# Side-chain replacements in a minibinder against a Clostridium phage tail terminator

The target is a phage tail terminator family protein from Clostridium.

Target sequence: MDDKIKYVDLLYSVYISLKNNFTEAKINIKESRTEVKGPLFFVQVKPLDNDSYRYYTKDFVNIIITFTDIILDQEKILNVKDELKELFDYGLRINDTFIYFDKKVFNESEDCIILTLTIKYHNSKDIKNIPIPDKYTEFMHELNFILNEDKEEID

Starting binder: GKSLTITVTSEKGKTVSRTIEDVEDVDAEKLNDLIDEYEEDIEEMLEEIGAIPIFNLNSGKYKFIRQ

Predicted complex (target, then binder):
């Protein structure tokens, strides 16, 4: 199992989602120029930050999905926006995990639909060459957050 | 007030928990924000049990539970 999330994994996850749900649209992930002959998506993965720590990194990435067509009137725009909103509801499946969106926004445009998906996530580092203090003898297995209401009744 | 219990387990079964009182409501869908906010607590807890942090979304090693 690949324990790391690569930027290209994000790209292909979006590509597959679009391809399966917009079967008549062309999907361009190569940033080469493409003549608009029908419904067309462009997908860009824009890494913003990569904060590096001793055992892990924090990645901050924008995924920009642009849709255009020969004819893109208001009804078509709204229908496609509704479909994109449902398709990219709250996160992305990457292999065996799910990454939640930090932000999901439609940007204003006259000629196309632009959806920006912002994600941030942690990746573990390869610790083979990192000095590890002797007191660390194993790896973390699980991290749980449990949010409870305060049981004290005197509020 | 709400409380937040953070539990860390190691691969060999060691467990440590901390409860933080009087926290504001937090968004369950933004687990990475919780990791960032409580990073120092989590690192201290991992040090207590001698476990190296692994924050890898592909591993399914984290959960958020609202009770």
């Amino acid at each position: 199992m690949d324990d790391k999330i690569k930027y290209v994994d994000l790209l292909y996850s979006v590509y597959i989602s679009l391809k399966n749900n917009f079967t008549e649209a062309k999907i361009n992930i190569k940033e080469s120029r493409t003549e608009v002959k029908g419904p067309l998506f462009f997908v860009q993965v824009k890494p913003l930050d990569n904060d590096s720590y001793r055992y892990y990194t924090k990645d901050f990435v924008n995924i920009i999905i642009t849709f255009t067509d020969i004819i893109l009137d208001q009804e078509k725009i709204l229908n496609v926006k509704d479909e994109l909103k449902e398709l990219f509801d709250y996160g992305l499946r990457i292999n065996d995990t799910f990454i939640y969106f930090d932000k999901k926004v439609f940007n204003e445009s006259e000629d196309c639909i632009i959806l920006t998906l912002t994600i941030k996530y942690h990746n573990s580092k390869d610790i083979k060459n990192i000095p590890i203090p002797d007191k660390y003898t194993e790896f973390m297995h699980e991290l749980n957050f449990i949010l409870n209401e305060d049981k004290e009744e005197i509020d | 007030g709400k409380s937040l219990t953070i539990t860390v387990t190691s691969e060999k079964g060691k467990t440590v928990s901390r409860t933080i009182e009087d926290v504001e409501d937090v968004d369950a869908e933004k687990l990475n924000d919780l990791i960032d906010e409580y990073e120092e607590d989590i690192e201290e807890m991992l040090e207590e049990i001698g476990a190296i942090p692994i924050f890898n979304l592909n591993s399914g090693k984290y959960k958020f539970i609202r009770q």

All structures and outcomes below are computed predictions, and none is a measurement.

## Round 1: V26I, E29W, L57N

This variant is predicted to roughly keep the affinity of the starting design, which remains the reference. Binder Ile26 rests against target Leu147 as valine does, and Trp29 takes over glutamate's contact with target Tyr100. Binder Leu57 only grazes target Thr97, whereas Asn57 meets target Tyr121 and hydrogen-bonds to the His122 backbone. These extra contacts bring no net gain.

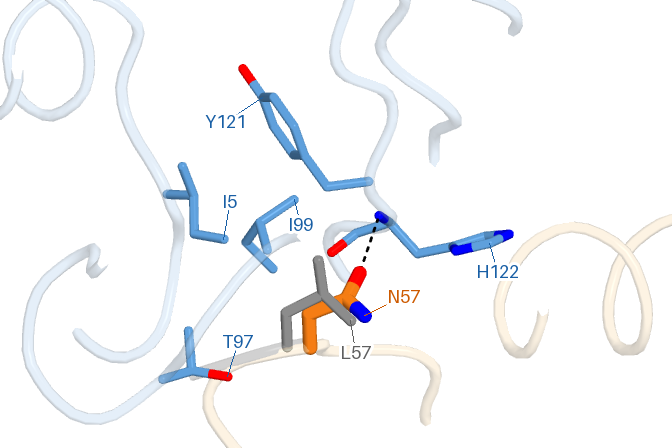
L57N near target Thr97, Tyr121 and His122, with the old side chain gray, the new one orange and target residues blue. The close-ups each come from a single predicted structure, whose polar contacts are dashed; a bond that most other predictions lack is treated as absent in the text.

## Round 2: G1A, N56R, F64N

With these replacements, the binder is expected to bind about as strongly, so the reference stays. Binder Ala1 adds a backbone hydrogen bond to target Asp150, while Arg56 still touches target Asp3 but lacks asparagine's hydrogen bond. Losing the binder's Phe64 ring removes packing against target Phe145 and Leu147, and nearby strand pairing loosens. The contacts do not explain why this costs so little.

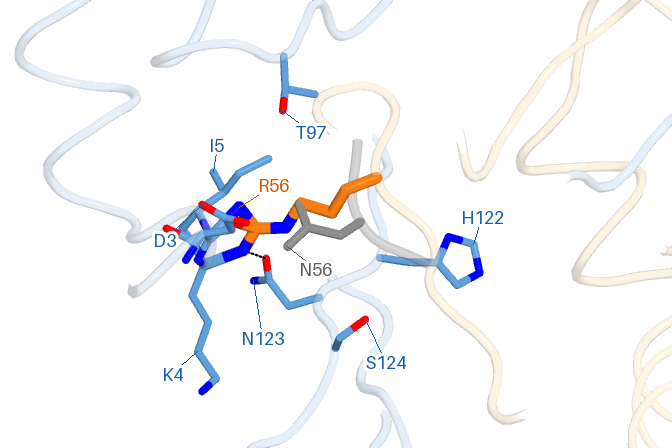
N56R among target Asp3, Ile5 and Thr97.

## Round 3: D36Q, F55T, K61N

Judged against the reference, this set diminishes predicted binding and is dropped. The variant cannot be placed reliably, so only the old contacts offer clues. Binder Asp36 forms a salt bridge with target Lys58, Phe55 nestles among target Tyr56, His122 and Met140, and Lys61 leans on target His141. Threonine probably cannot fill the aromatic ring's space, though losing the charge pair could matter too.

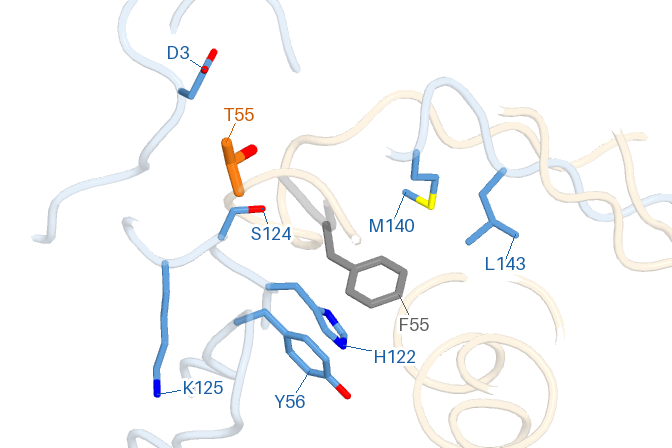
F55T laid onto the reference pose, near target Tyr56, His122 and Met140.

## Round 4: E43V, E47L, I52A

These replacements are predicted to make a poorer binder and are discarded. No dependable pose emerges. In the reference, binder Glu43 hydrogen-bonds to target Tyr56, Glu47 pairs with target Lys135, and Ile52 sits among target Tyr55, Ile132, Tyr136 and Phe139. Valine and leucine cannot make those polar bonds, and alanine would cover much less of the hydrophobic cluster. Any of these could be responsible.

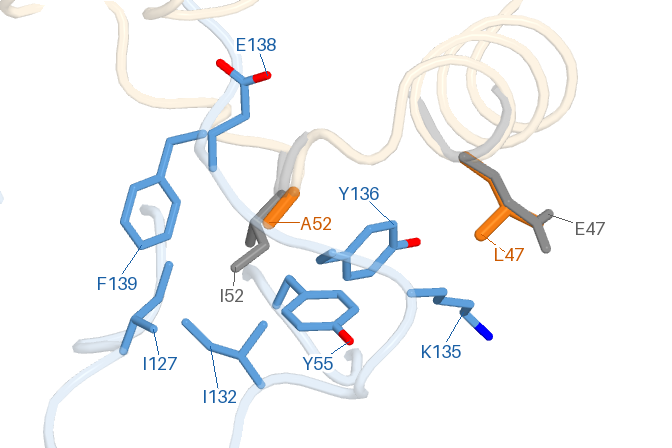
I52A and E47L beside target Tyr55, Ile132, Lys135, Tyr136 and Phe139.

## Round 5: L46V

Against the reference, L46V loses on predicted affinity and is not kept. Leu46 extends from the binder's helix to target Met140. Valine is shorter and, being beta-branched, less suited to a helix. Either property might explain the loss, but the variant's placement is too uncertain to tell.

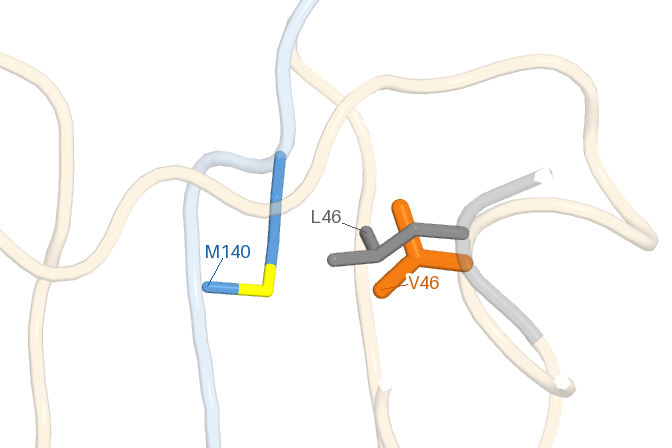
L46V next to target Met140.

## Round 6: D33E, E39M, L46V

This variant is expected to lose affinity, so the reference stands. Its pose is also uncertain. On the binder's helix, Asp33 pairs with target Lys120, and Glu39 bonds to target Tyr56 and Lys58. Glu33 preserves the charge, whereas Met39 cannot form a salt bridge. Since L46V hurts alone, the result says little about its companions.

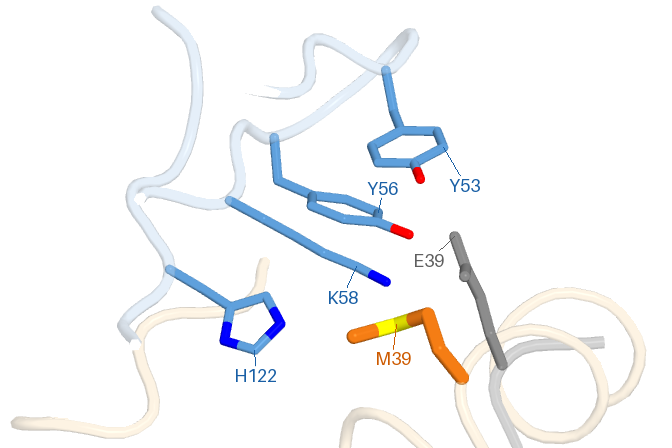
E39M near target Tyr53, Tyr56, Lys58 and His122.

## Round 7: N56Q, K63E, I65Y

Edited this way, the binder is modelled to bind about as strongly, and nothing carries forward. Binder Gln56 largely lets go of target Asp3. On the binder's third strand, Glu63 turns a salt bridge with target Glu142 into a meeting of like charges, while Tyr65 covers target Ile146 as isoleucine does. Both strand positions keep their backbone hydrogen bonds, which may explain the tolerance.

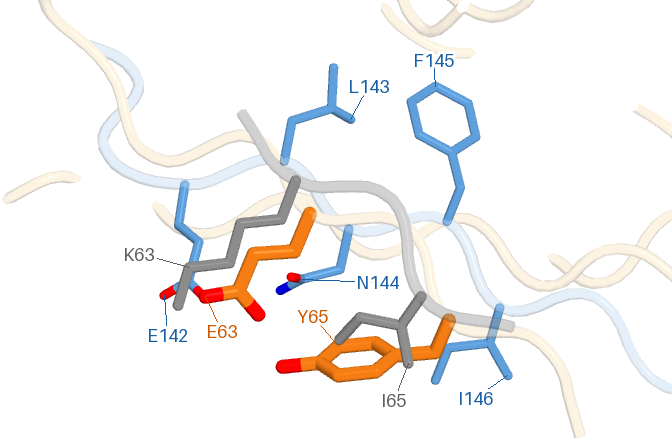
K63E and I65Y along target Glu142 through Ile146.

## Round 8: S3Y, T7Q, E29V

These replacements confer no clear change in computed binding, leaving the reference in place. On the binder's first strand, Tyr3 adds packing along target Asn148 to Asp150, and Gln7 adds a hydrogen bond to target Asn144. Binder Val29 still touches target Tyr100. The strand's original backbone pairing persists and seems to matter more than these additions.

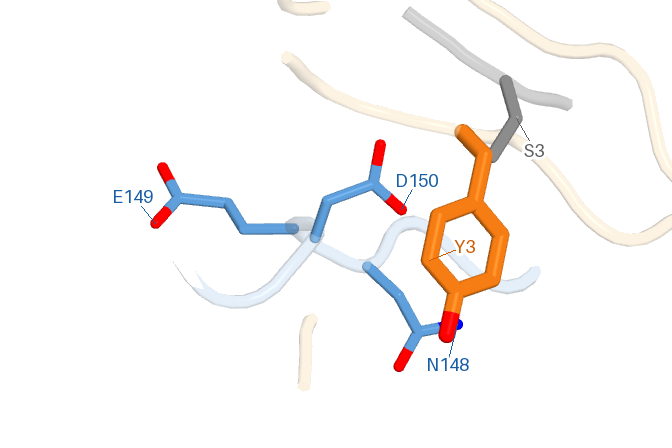
S3Y alongside target Asn148, Glu149 and Asp150.

## Round 9: I54Q

I54Q is predicted to leave binding essentially unchanged and is not adopted. In this binder loop, glutamine lies against target Phe139 just as isoleucine does, suggesting that the contact does not need a fully hydrophobic side chain.

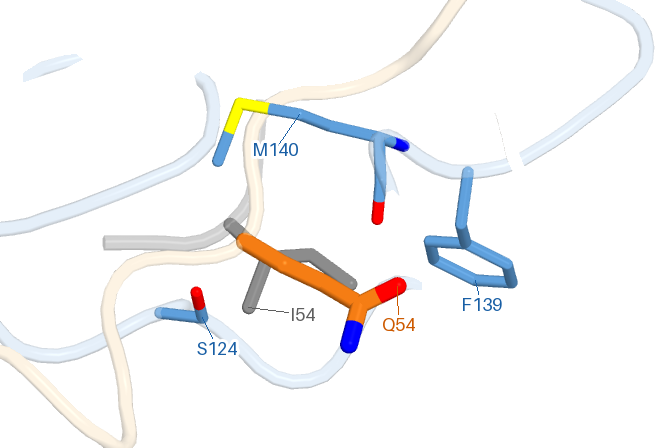
I54Q near target Ser124, Phe139 and Met140.

## Round 10: N56P

N56P wins on predicted affinity and becomes the reference. Binder Asn56 hydrogen-bonds to the backbone of target Asp3, whereas proline settles against target Ile5 and Thr97. In the same binder loop, Ala51 gains contact with target Glu138 and Phe139, and Pro53 with target Tyr56, although some packing on target Phe145 and Leu147 is lost elsewhere.

Arginine and glutamine here, each tried in company, bring no gain. Proline plausibly helps by offering a compact nonpolar ring while holding the loop in a suitable shape.

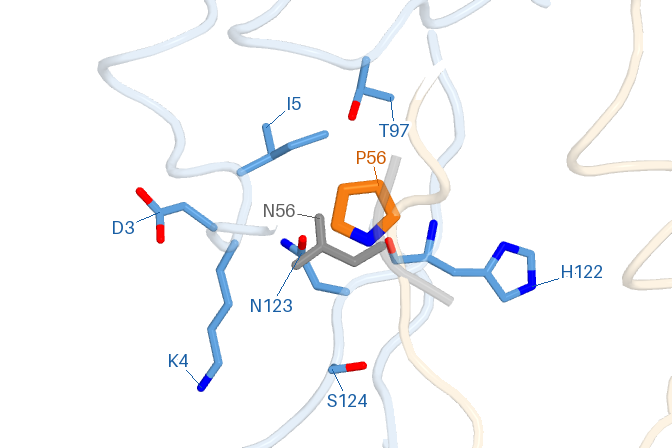
N56P among target Asp3, Ile5 and Thr97.

## Round 11: E29A

The E29A variant is expected to keep about the affinity of the new reference, which stays. Binder Ala29 touches target Tyr100, as glutamate, tryptophan and valine all do. This loop contact apparently needs neither a negative charge nor a particular size.

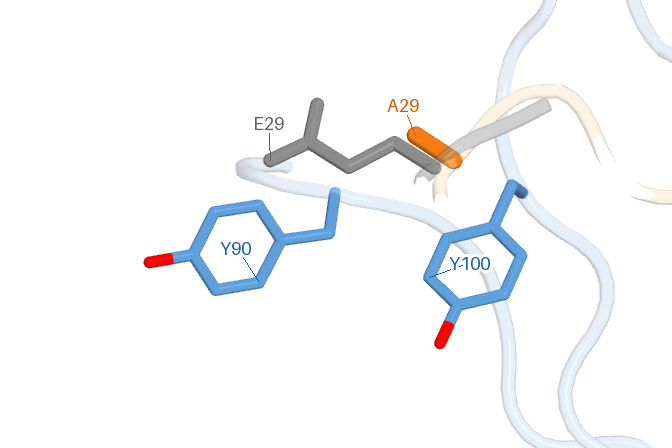
E29A near target Tyr90 and Tyr100.

## Round 12: T7I

With T7I, the binder is predicted to bind about as strongly, so threonine stays. Binder Ile7 retains the backbone hydrogen bond to target Asn144 and adds contact with target Ile146. As with glutamine here, an extra side-chain contact yields no evident benefit.

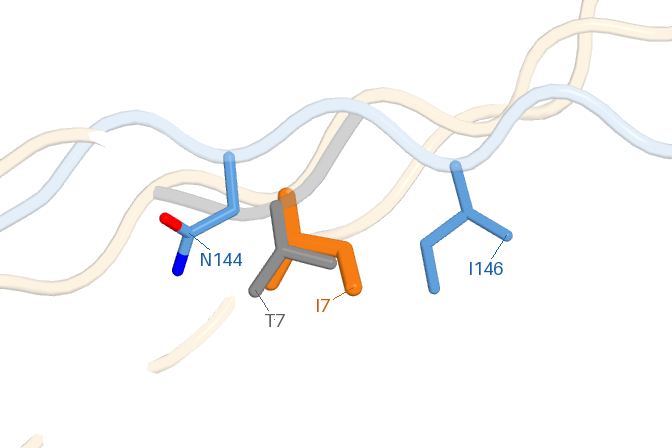
T7I beside target Asn144 and Ile146.

## Round 13: S3D, E39R, F64L

Judged against the reference, this set improves predicted binding, and all three replacements carry forward. Binder Arg39 gives up glutamate's salt bridge to target Lys58 but hydrogen-bonds to target Tyr53, Tyr56 and His122, lying against both tyrosines. Its long chain and flat guanidinium group plausibly suit that aromatic patch.

Binder Asp3 keeps serine's backbone bond to target Asn148, despite the like charge of target Asp150 nearby. Binder Leu64 holds target Phe145 but loses Leu147. No replacement is isolated, so the credit belongs to the set.

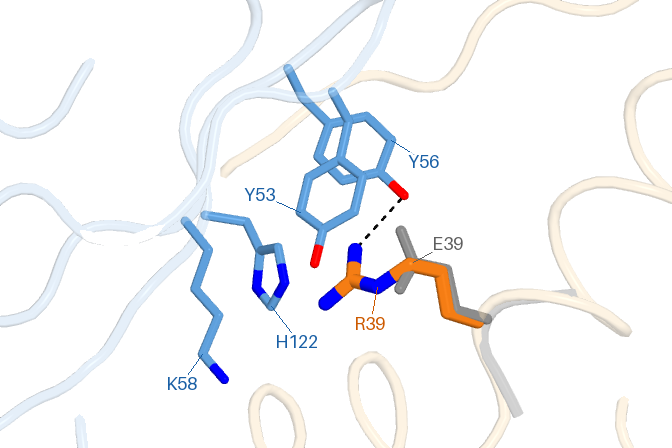
E39R among target Tyr53, Tyr56, Lys58 and His122.

## Round 14: V26A, K61R, Q67M

These replacements are predicted to make a better binder, which becomes the reference. Binder Arg61 keeps lysine's backbone pairing with target Leu143 and adds hydrogen bonds to the backbone of target Met140 and His141. Binder Met67 reproduces glutamine's contacts, including packing on target Ile146, and Ala26 merely brushes target Leu147, where valine has no steady hold. Arginine's extra hydrogen-bond donors are an attractive explanation, but K61R is not tested alone.

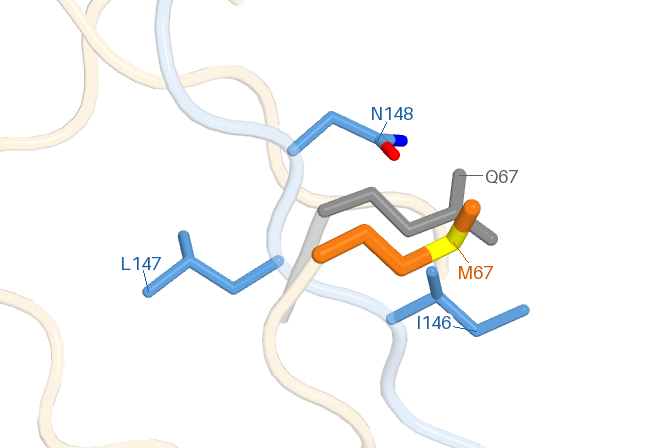
Q67M beside target Ile146, Leu147 and Asn148.

## Round 15: A26I, E47L, M67H

This variant loses heavily on predicted affinity and is dropped. Binder Leu47 still lies against target Lys135 and Tyr136 but cannot make glutamate's salt bridge. Binder His67 keeps contact with target Ile146 while losing the backbone bond to Glu149. Binder Ile26 is as marginal as alanine, and Asn32 loses contacts with target Tyr121 and His122. E47L also features in round 4's loss, which suggests, without proving, that the salt bridge matters.

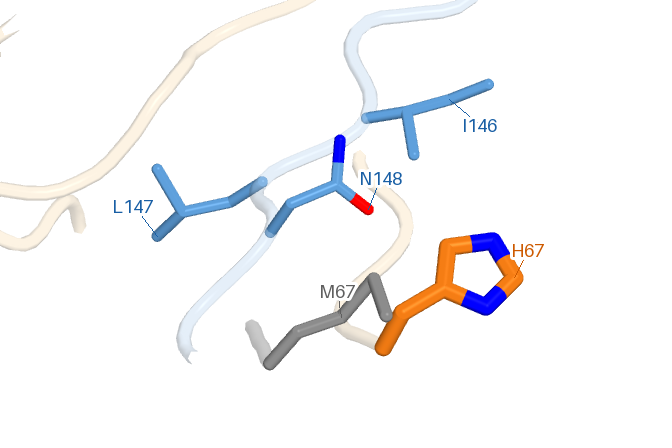
M67H beside target Ile146, Leu147 and Asn148.

## Round 16: E29R, D36E, L57A

This variant is expected to lose a great deal of affinity, so the reference stays. Binder Arg29 leaves target Tyr100, a contact every other residue tried there keeps, and neighboring binder Lys30 leaves it too. Binder Ala57 trades leucine's contacts with target Thr97 and Leu143 for Ile5 and His122. Binder Glu36 preserves the salt bridges to target Lys58 and Lys120, making the loop replacements the likelier causes.

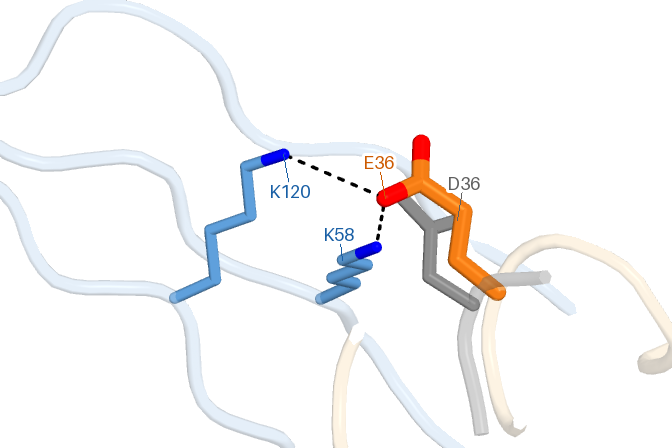
D36E near target Lys58 and Lys120.

## The best design and what the target wants

The best design comes from round 14 and is predicted to bind far better than the start. It carries S3D, V26A, E39R, N56P, K61R, F64L and Q67M.

Final binder: GKDLTITVTSEKGKTVSRTIEDVEDADAEKLNDLIDEYREDIEEMLEEIGAIPIFPLNSGRYKLIRM

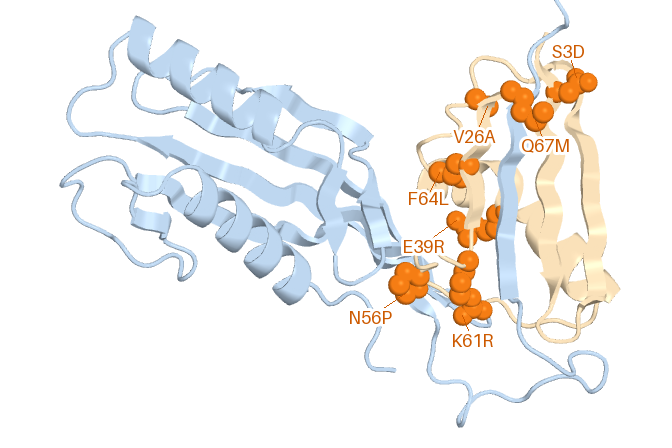
The final complex, with the target pale blue, the binder pale orange and side chains that differ from the start as orange spheres.

The predictions favor a binder whose first and third strands pair along the target's His141 to Asn148 strand, with hydrophobic binder residues such as Leu4, Ile6, Ile42 and Leu64 around target Phe145. Binder positions 3, 7, 63 and 65 accept varied side chains while keeping their backbone bonds.

The clearest preferences are for binder Pro56 against target Ile5 and Thr97, and for leucine over valine at binder position 46, against target Met140. Evidence from combined replacements also favors binder Arg39 at the target's tyrosine patch, Arg61 beside the target backbone, bulky hydrophobic residues at binder positions 52 and 55, and acids at 36 and 47 facing target lysines.

The predictions argue against shrinking those hydrophobic anchors or binder Leu57, neutralizing those acids, or pulling binder position 29 off target Tyr100. Adding side-chain contacts along an already paired strand is not by itself expected to improve affinity.